# Side-chain replacements in a minibinder against a bleomycin resistance protein

The target is a bleomycin resistance protein from Rhodobacterales. Its site combines a helical surface with neighbouring loops, and the binder is a 64-residue miniprotein that faces it with a sheet and a helix.

Target sequence: MSAPDLSVLPVLRSPDLDGTQAFYETQLGFVPERVTPDYLILRRSGIELHFCPPDVRDGRATESSCYIRGGGIDALYDEFTARGVAGLRPFVHRPWGMFEFYLSDPWGVLLKFGRSDREGGAPQSLRG

Starting binder sequence: RLNIDGLVIVASFIIDGRPRYIAQDEEMRYHAVREDGTAREISDREMRRRLAEGYRELARRARQ

Co-folded model of the target and the binder:
Amino acid sequence: MSAPDLSVLPVLRSPDLDGTQAFYETQLGFVPERVTPDYLILRRSGIELHFCPPDVRDGRATESSCYIRGGGIDALYDEFTARGVAGLRPFVHRPWGMFEFYLSDPWGVLLKFGRSDREGGAPQSLRG
Amino acid sequence: RLNIDGLVIVASFIIDGRPRYIAQDEEMRYHAVREDGTAREISDREMRRRLAEGYRELARRARQ
Repeated sequence: MSAPDLSVLPVLRSPDLDGTQAFYETQLGFVPERVTPDYLILRRSGIELHFCPPDVRDGRATESSCYIRGGGIDALYDEFTARGVAGLRPFVHRPWGMFEFYLSDPWGVLLKFGRSDREGGAPQSLRG
Repeated sequence: RLNIDGLVIVASFIIDGRPRYIAQDEEMRYHAVREDGTAREISDREMRRRLAEGYRELARRARQ
């Protein structure tokens, strides 16, 4: 064994893990694993998201976001569009060479999806 | 239930025994739709608040 394999996984915040589980499972197609009442893991197609309650200091909500990269995001966009997922925003072509779309969940988590415009042509939704 | 051209229901929940609806128009704006079919445009923040309430109720019913 040369060196340990390391990875980075986002830990996002939600004040309602039961509701979050229901949304991601039924609308976004994630498979849930409830580790404890206060820790939820959601997995789909190589995406792994962890959720825990917000840090309740001074009554302020914690904002969370993450960036999901890969050529598979085109198919996700088409599925979310066909399902009518609330919070989905249209694909855009960014001036810095990315195709991106965003999805806001009901509790304020922002999921950003992106791929390089060198990873393939324009997404089907942008070609008409 | 669509009473206005270009609205598609994207969420429905039963809250306090009554159906509640959220719809999206062709420009991806959101509307609260009443049982009688009347619709009112709502902000993204209000849309998220209504969805959160609906998913909380859905999860509560699944747990009992």

Nothing here is measured in an assay; all structures and effects on binding are computational predictions.

At the start, the binder's helix runs from target Pro106 and Trp107 to target Asp16 and Asp18, while its sheet meets the target loop around Ala86 and Gly87. Each candidate makes replacements in the binder and is compared with the baseline, the best design so far.

## The binder helix and adjoining strands

Tyr30Leu + Arg63His is predicted to impair binding severely, and no reliable complex emerges. In the baseline, binder Tyr30 hydrogen-bonds to the backbone of target Gly87, and Arg63 forms a salt bridge with target Asp18. Leucine has no hydroxyl and histidine is mostly uncharged, so either loss could be responsible.

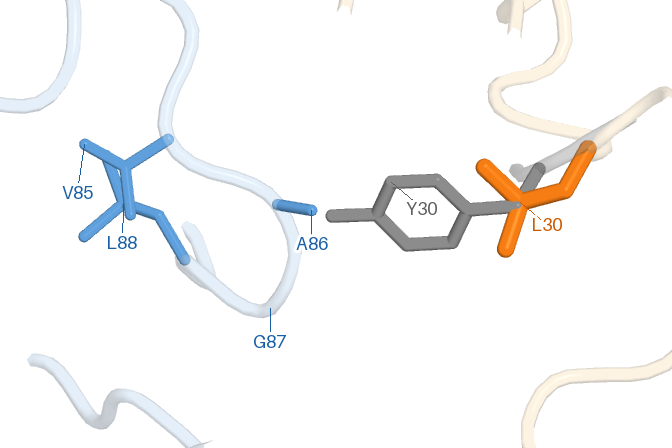
Tyr30Leu beside target Ala86 and Gly87, with the old side chain gray, the new one orange and target residues blue. In every panel, a dashed line is a polar contact in that particular model; a bond that most other predictions lack is treated as absent in the text.

Leu51Val + Tyr55Gln also greatly impairs predicted binding, leaving the binder's placement uncertain. Binder Leu51 rests against target Ala86 and Pro106, while Tyr55 spans target Gly19, Ala22, Phe23, Gln27 and Trp107. Both replacements reduce nonpolar surface, and glutamine probably cannot cover this patch as a ring does.

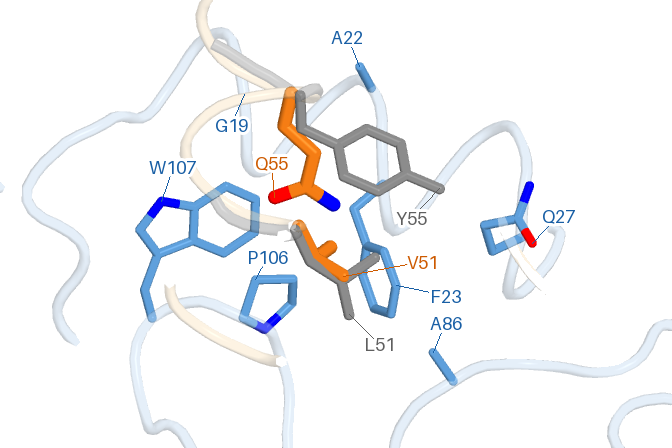
Leu51Val + Tyr55Gln, laid onto the baseline pose, near target Phe23, Ala86, Pro106 and Trp107.

For Gln24Ile + Leu51Ile, the prediction is much weaker binding, without a dependable pose. Binder Gln24 only grazes target Leu88. Isoleucine at 51 keeps leucine's size but branches next to the backbone, which may suit the helix poorly, although neither replacement is tested alone.

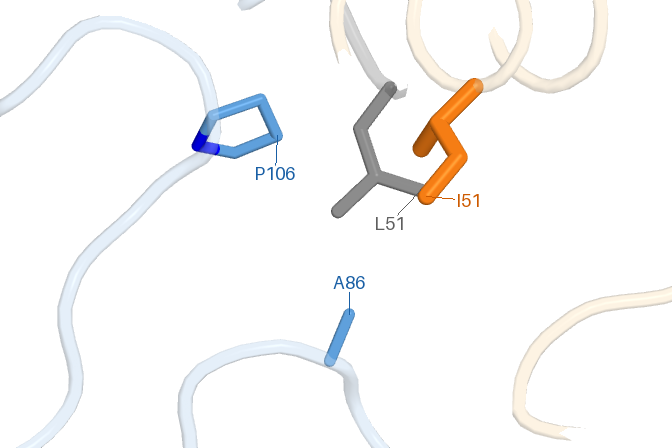
Leu51Ile beside target Ala86 and Pro106.

Val8Ala + Arg63Lys is predicted to improve binding and becomes the baseline. Binder position 8, in the first strand, has no stable target contact before or after, and Lys63 keeps the salt bridge to target Asp18. The positive charge still complements the target, but the contacts do not explain the gain.

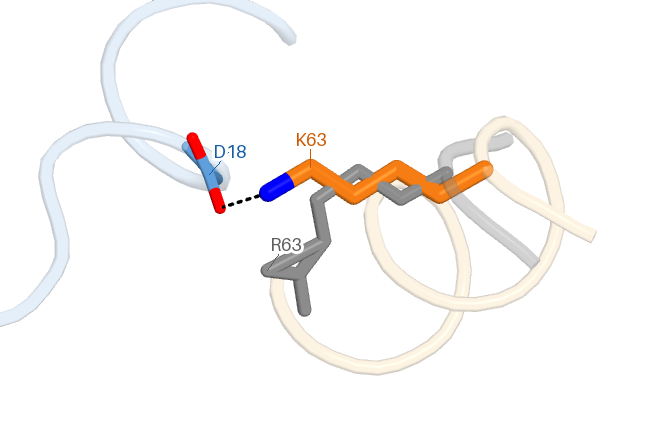
Arg63Lys beside target Asp18.

Arg1Met + Tyr55Ile sharply impairs predicted binding and yields no trustworthy complex. Binder Arg1 has no persistent contact in this baseline, whereas Tyr55 lies against target Gly19, Ala22, Phe23 and Trp107. Losing the ring is the likelier cause, suggesting that hydrophobicity alone is insufficient there.

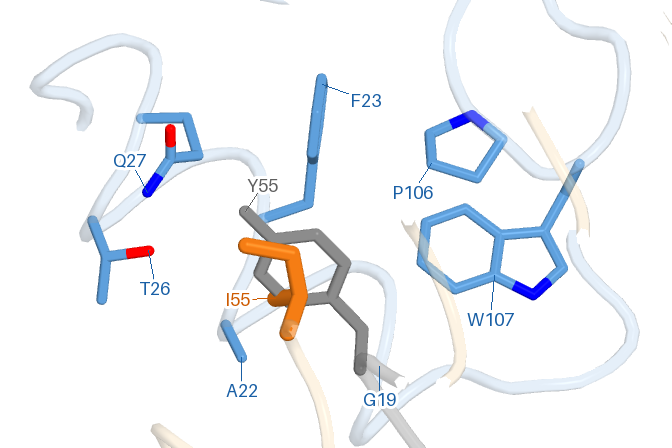
Tyr55Ile among target Gly19, Ala22, Phe23 and Trp107.

A large loss of binding is also predicted for Leu58Phe + Ala59Lys, whose pose is unresolved. Binder Leu58 brushes target Ala22, and Ala59 sits against target Asp18. The larger side chains may crowd the target helix, despite lysine's complementary charge.

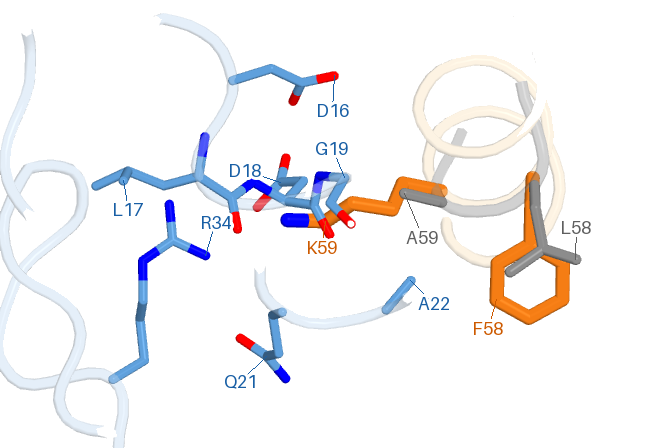
Leu58Phe + Ala59Lys, laid onto the baseline pose, near target Asp18, Gln21 and Ala22.

## The target loops around Gly84 and Pro106

Ile9Val + Val10Asn + Ser12Ala is predicted to improve binding greatly, and all three replacements are carried forward. In the binder's first strand, Val10 simply touches target Gly84, whereas Asn10 hydrogen-bonds to its backbone and contacts target Ala86. Positions 9 and 12 make no steady contact, so an amide satisfying exposed loop backbone is the most plausible explanation. Elsewhere, binder Tyr55 regains contact with target Gln27, and Arg56 loses its packing against target Asp16.

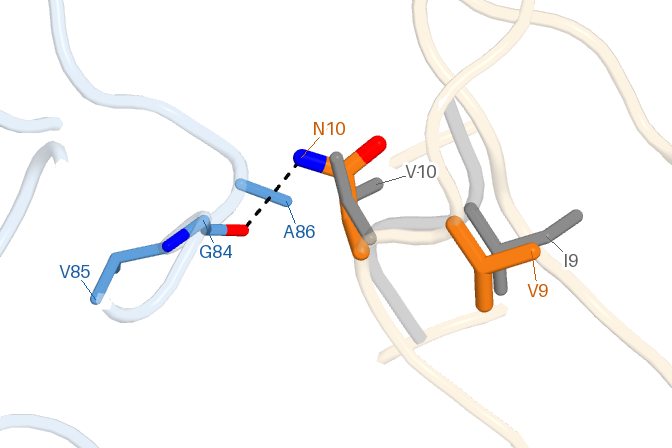
Ile9Val + Val10Asn beside target Gly84, Val85 and Ala86.

Against this new baseline, Tyr30Asn + Arg48Val strongly impairs predicted binding, with no credible pose. Binder Tyr30 contacts target Ala86 and bonds to Gly87, while Arg48 lies on target Pro106. Both new side chains may be too short to reach these partners.

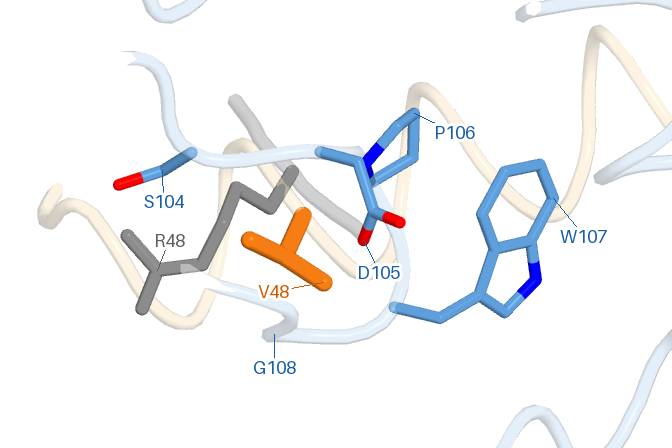
Arg48Val near target Asp105, Pro106 and Trp107.

Modelled binding falls steeply with Asn10Asp + Tyr30Arg + Arg56Phe, and the binder cannot be placed reliably. The original residues supply hydrogen bonds to target Gly84 and Gly87 and a salt bridge to target Asp16. Aspartate lacks asparagine's donor group, arginine lacks the ring and phenylalanine has no charge, so several causes are possible.

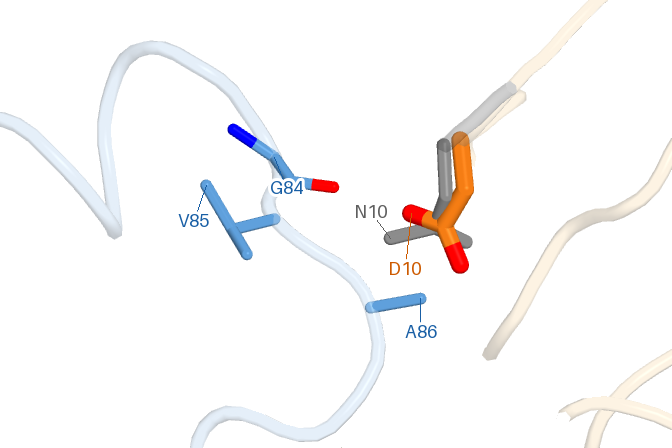
Asn10Asp, laid onto the baseline pose, beside target Gly84, Val85 and Ala86.

Arg48Glu + Leu51Ala leaves predicted binding essentially unchanged and is not adopted. Both new residues still touch target Pro106, and binder Met47, Tyr55 and Arg56 gain packing against target Ala86, Pro106 and Asp16, respectively. These contacts may offset the smaller side chains. Neither a positive charge at 48 nor a leucine at 51 appears essential.

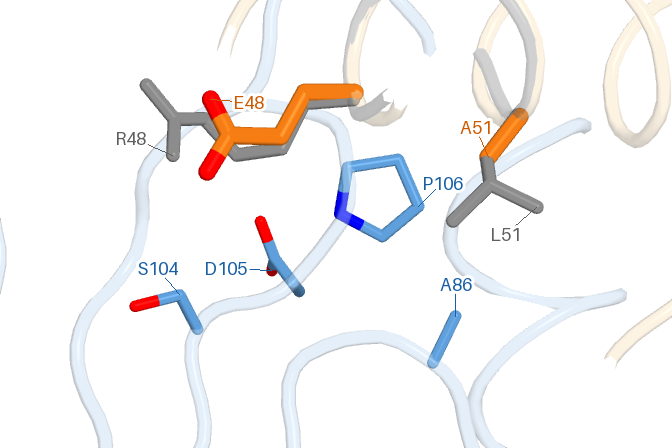
Arg48Glu + Leu51Ala near target Ala86, Asp105 and Pro106.

## The first strand and the end of the binder helix

Asn10Val + Ala12Ser + Lys63Arg, which restores three starting residues, is predicted to impair binding. Binder Val10 keeps contact with target Ala86 but loses the hydrogen bond to Gly84. Arg63 retains the salt bridge to target Asp18 without lysine's additional packing, and Ser12 makes no stable contact. Either lost interaction could contribute.

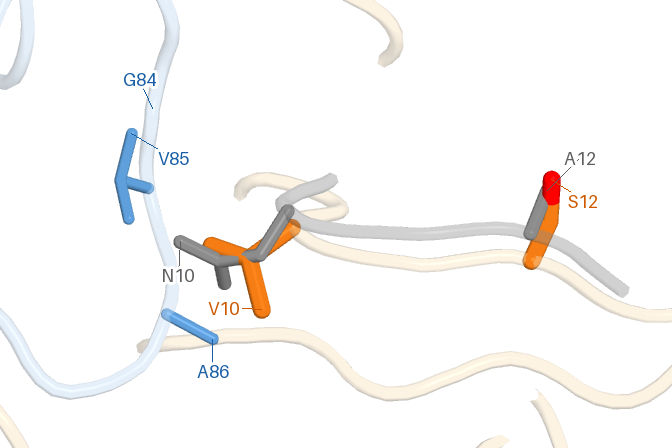
Asn10Val + Ala12Ser with target Gly84, Val85 and Ala86.

With Ala59Lys + Lys63Asn, binding is expected to be far weaker. Binder Lys59 touches target Asp18, as alanine does, and also Gln21, while Arg56 gains packing on target Asp16. However, the short, neutral Asn63 loses Asp18 altogether. A lysine one helical turn away apparently does not substitute for that salt bridge.

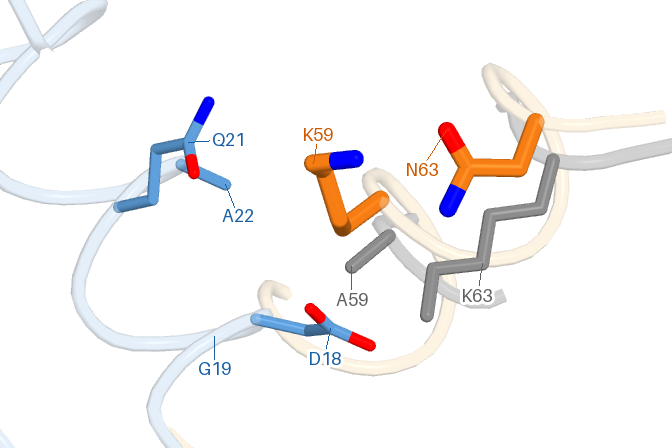
Ala59Lys + Lys63Asn near target Asp18 and Gln21.

Asn3Leu + Asn10Val + Lys63Arg is predicted to impair binding heavily. Binder Val10 touches target Gly84 but gives up the hydrogen bond and the Ala86 contact, while Arg63 keeps only the salt bridge to target Asp18. Loop position 3 has no lasting contact with either side chain, so the contacts only partly explain why this loss exceeds that of the earlier reversion.

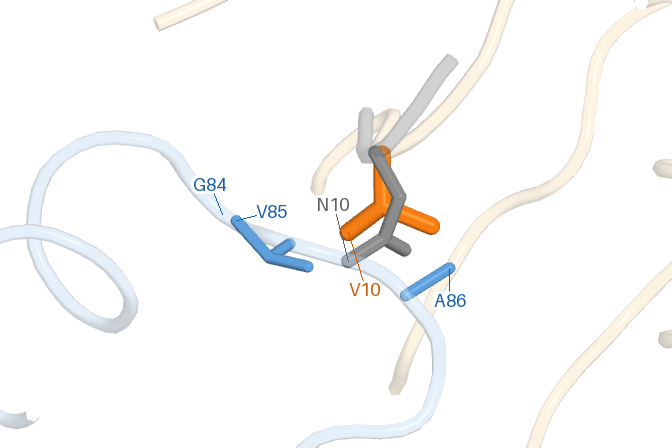
Asn10Val beside target Gly84, Val85 and Ala86.

## The face of the binder helix

Asn10His + Ala52Ile causes a large drop in predicted binding and gives no settled pose. Histidine may not reproduce the geometry of binder Asn10's bond to target Gly84. Ala52 sits against target Trp107, where a bulky, branched isoleucine may not fit.

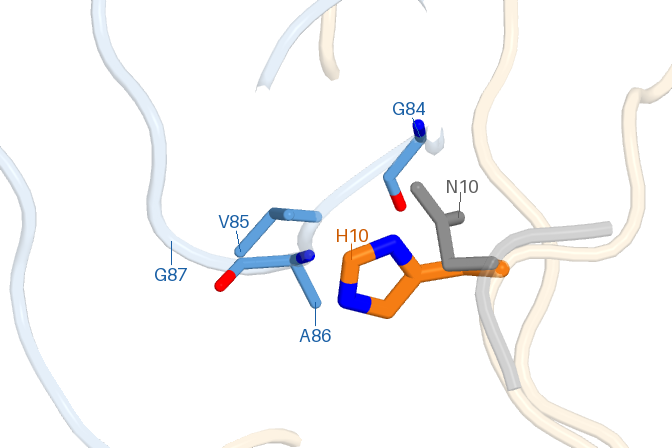
Asn10His, laid onto the baseline pose, beside target Gly84 through Gly87.

Tyr55Ile + Ala59His likewise impairs modelled binding severely, leaving the new contacts unknown. It removes the binder's ring from the patch around target Phe23 and Trp107 and adds bulk beside target Asp18. The result agrees with earlier losses involving these positions without separating their effects.

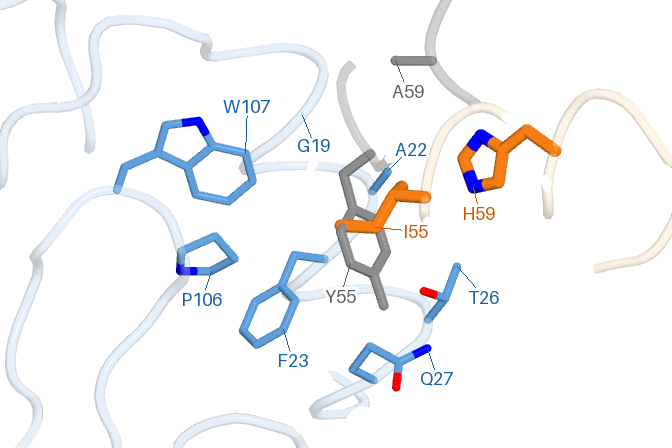
Tyr55Ile + Ala59His with target Gly19, Ala22, Phe23 and Trp107.

Much weaker binding is predicted for Met47Tyr + Lys63Asn, which also lacks a reliable pose. Binder Met47 only skims target Ala86 and Gly87, and a rigid ring may crowd that loop. Asn63 again removes the charge that pairs with target Asp18, which could be sufficient explanation.

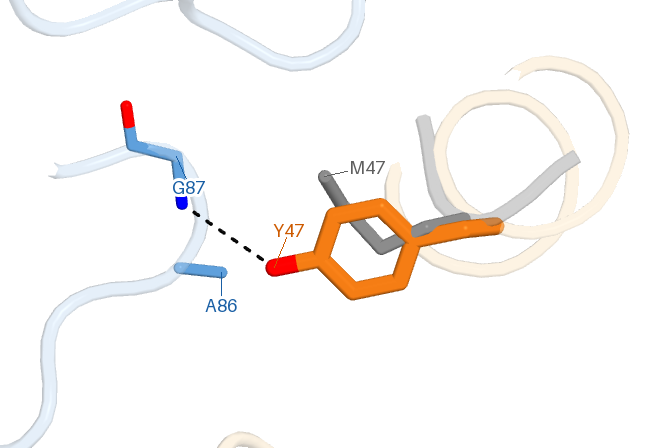
Met47Tyr beside target Ala86 and Gly87.

## The binder sheet and amino-terminal loop

Asn10Val + Ala12Ser + Pro19Ala impairs predicted binding. Binder Val10 still touches target Ala86 but loses the bond to Gly84, and Tyr30 loses its packing against target Ala86. Positions 12 and 19 have no steady contacts, which again points toward the missing amide.

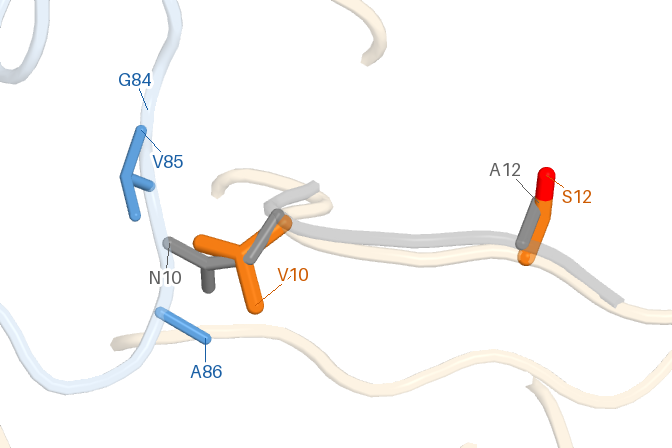
Asn10Val + Ala12Ser near target Gly84, Val85 and Ala86.

Asn3Tyr + Pro19Ala is predicted to improve binding and becomes the baseline. Neither binder position contacts the target consistently before or after, so direct contacts offer no explanation. Removing proline from the second strand might stabilise the sheet, but the two replacements are not tested separately.

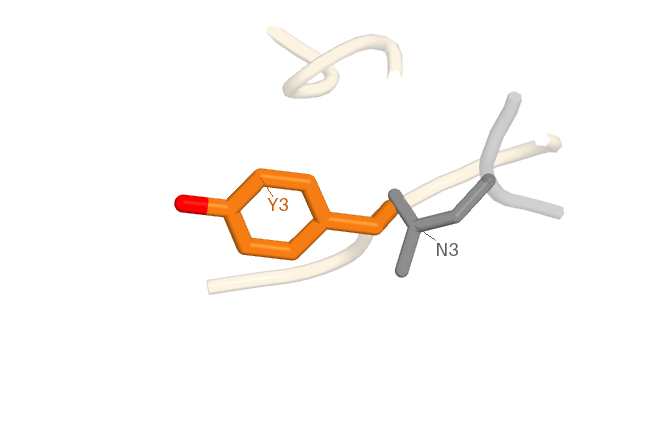
Asn3Tyr, with no target residue close enough to be drawn.

## The whole interface

This last candidate is the best overall and is predicted to bind far better than the starting design, with a confidently modelled interface. It carries Asn3Tyr + Val8Ala + Ile9Val + Val10Asn + Ser12Ala + Pro19Ala + Arg63Lys. Binder Arg1 now touches target Gly84, while Arg56 is no longer among the steady contacts.

Final binder sequence: RLYIDGLAVNAAFIIDGRARYIAQDEEMRYHAVREDGTAREISDREMRRRLAEGYRELARRAKQ

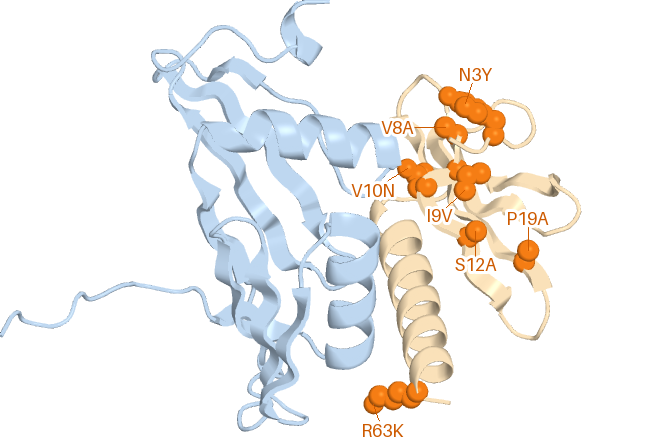
The final complex, with the target pale blue, the binder pale orange and side chains that differ from the start as orange spheres.

The predictions favor a binder that hydrogen-bonds to the target's loop backbone, with Asn10 reaching target Gly84, Tyr30 reaching target Gly87, and both resting on Ala86. On the binder helix, they favor an aromatic Tyr55 over target Gly19, Ala22, Phe23 and Trp107, flanked by small alanines at 52 and 59. Position 63 is best served by a positive charge facing target Asp18, with lysine present in the best candidates. Binder positions 48 and 51 cover target Pro106 and tolerate glutamate and alanine together.

The predictions disfavor candidates that replace Asn10, Tyr30 or Tyr55, neutralise position 63, enlarge 52 or 59, or put valine or isoleucine on the helix's contact face. Because every candidate combines replacements, these preferences for individual positions remain inferences.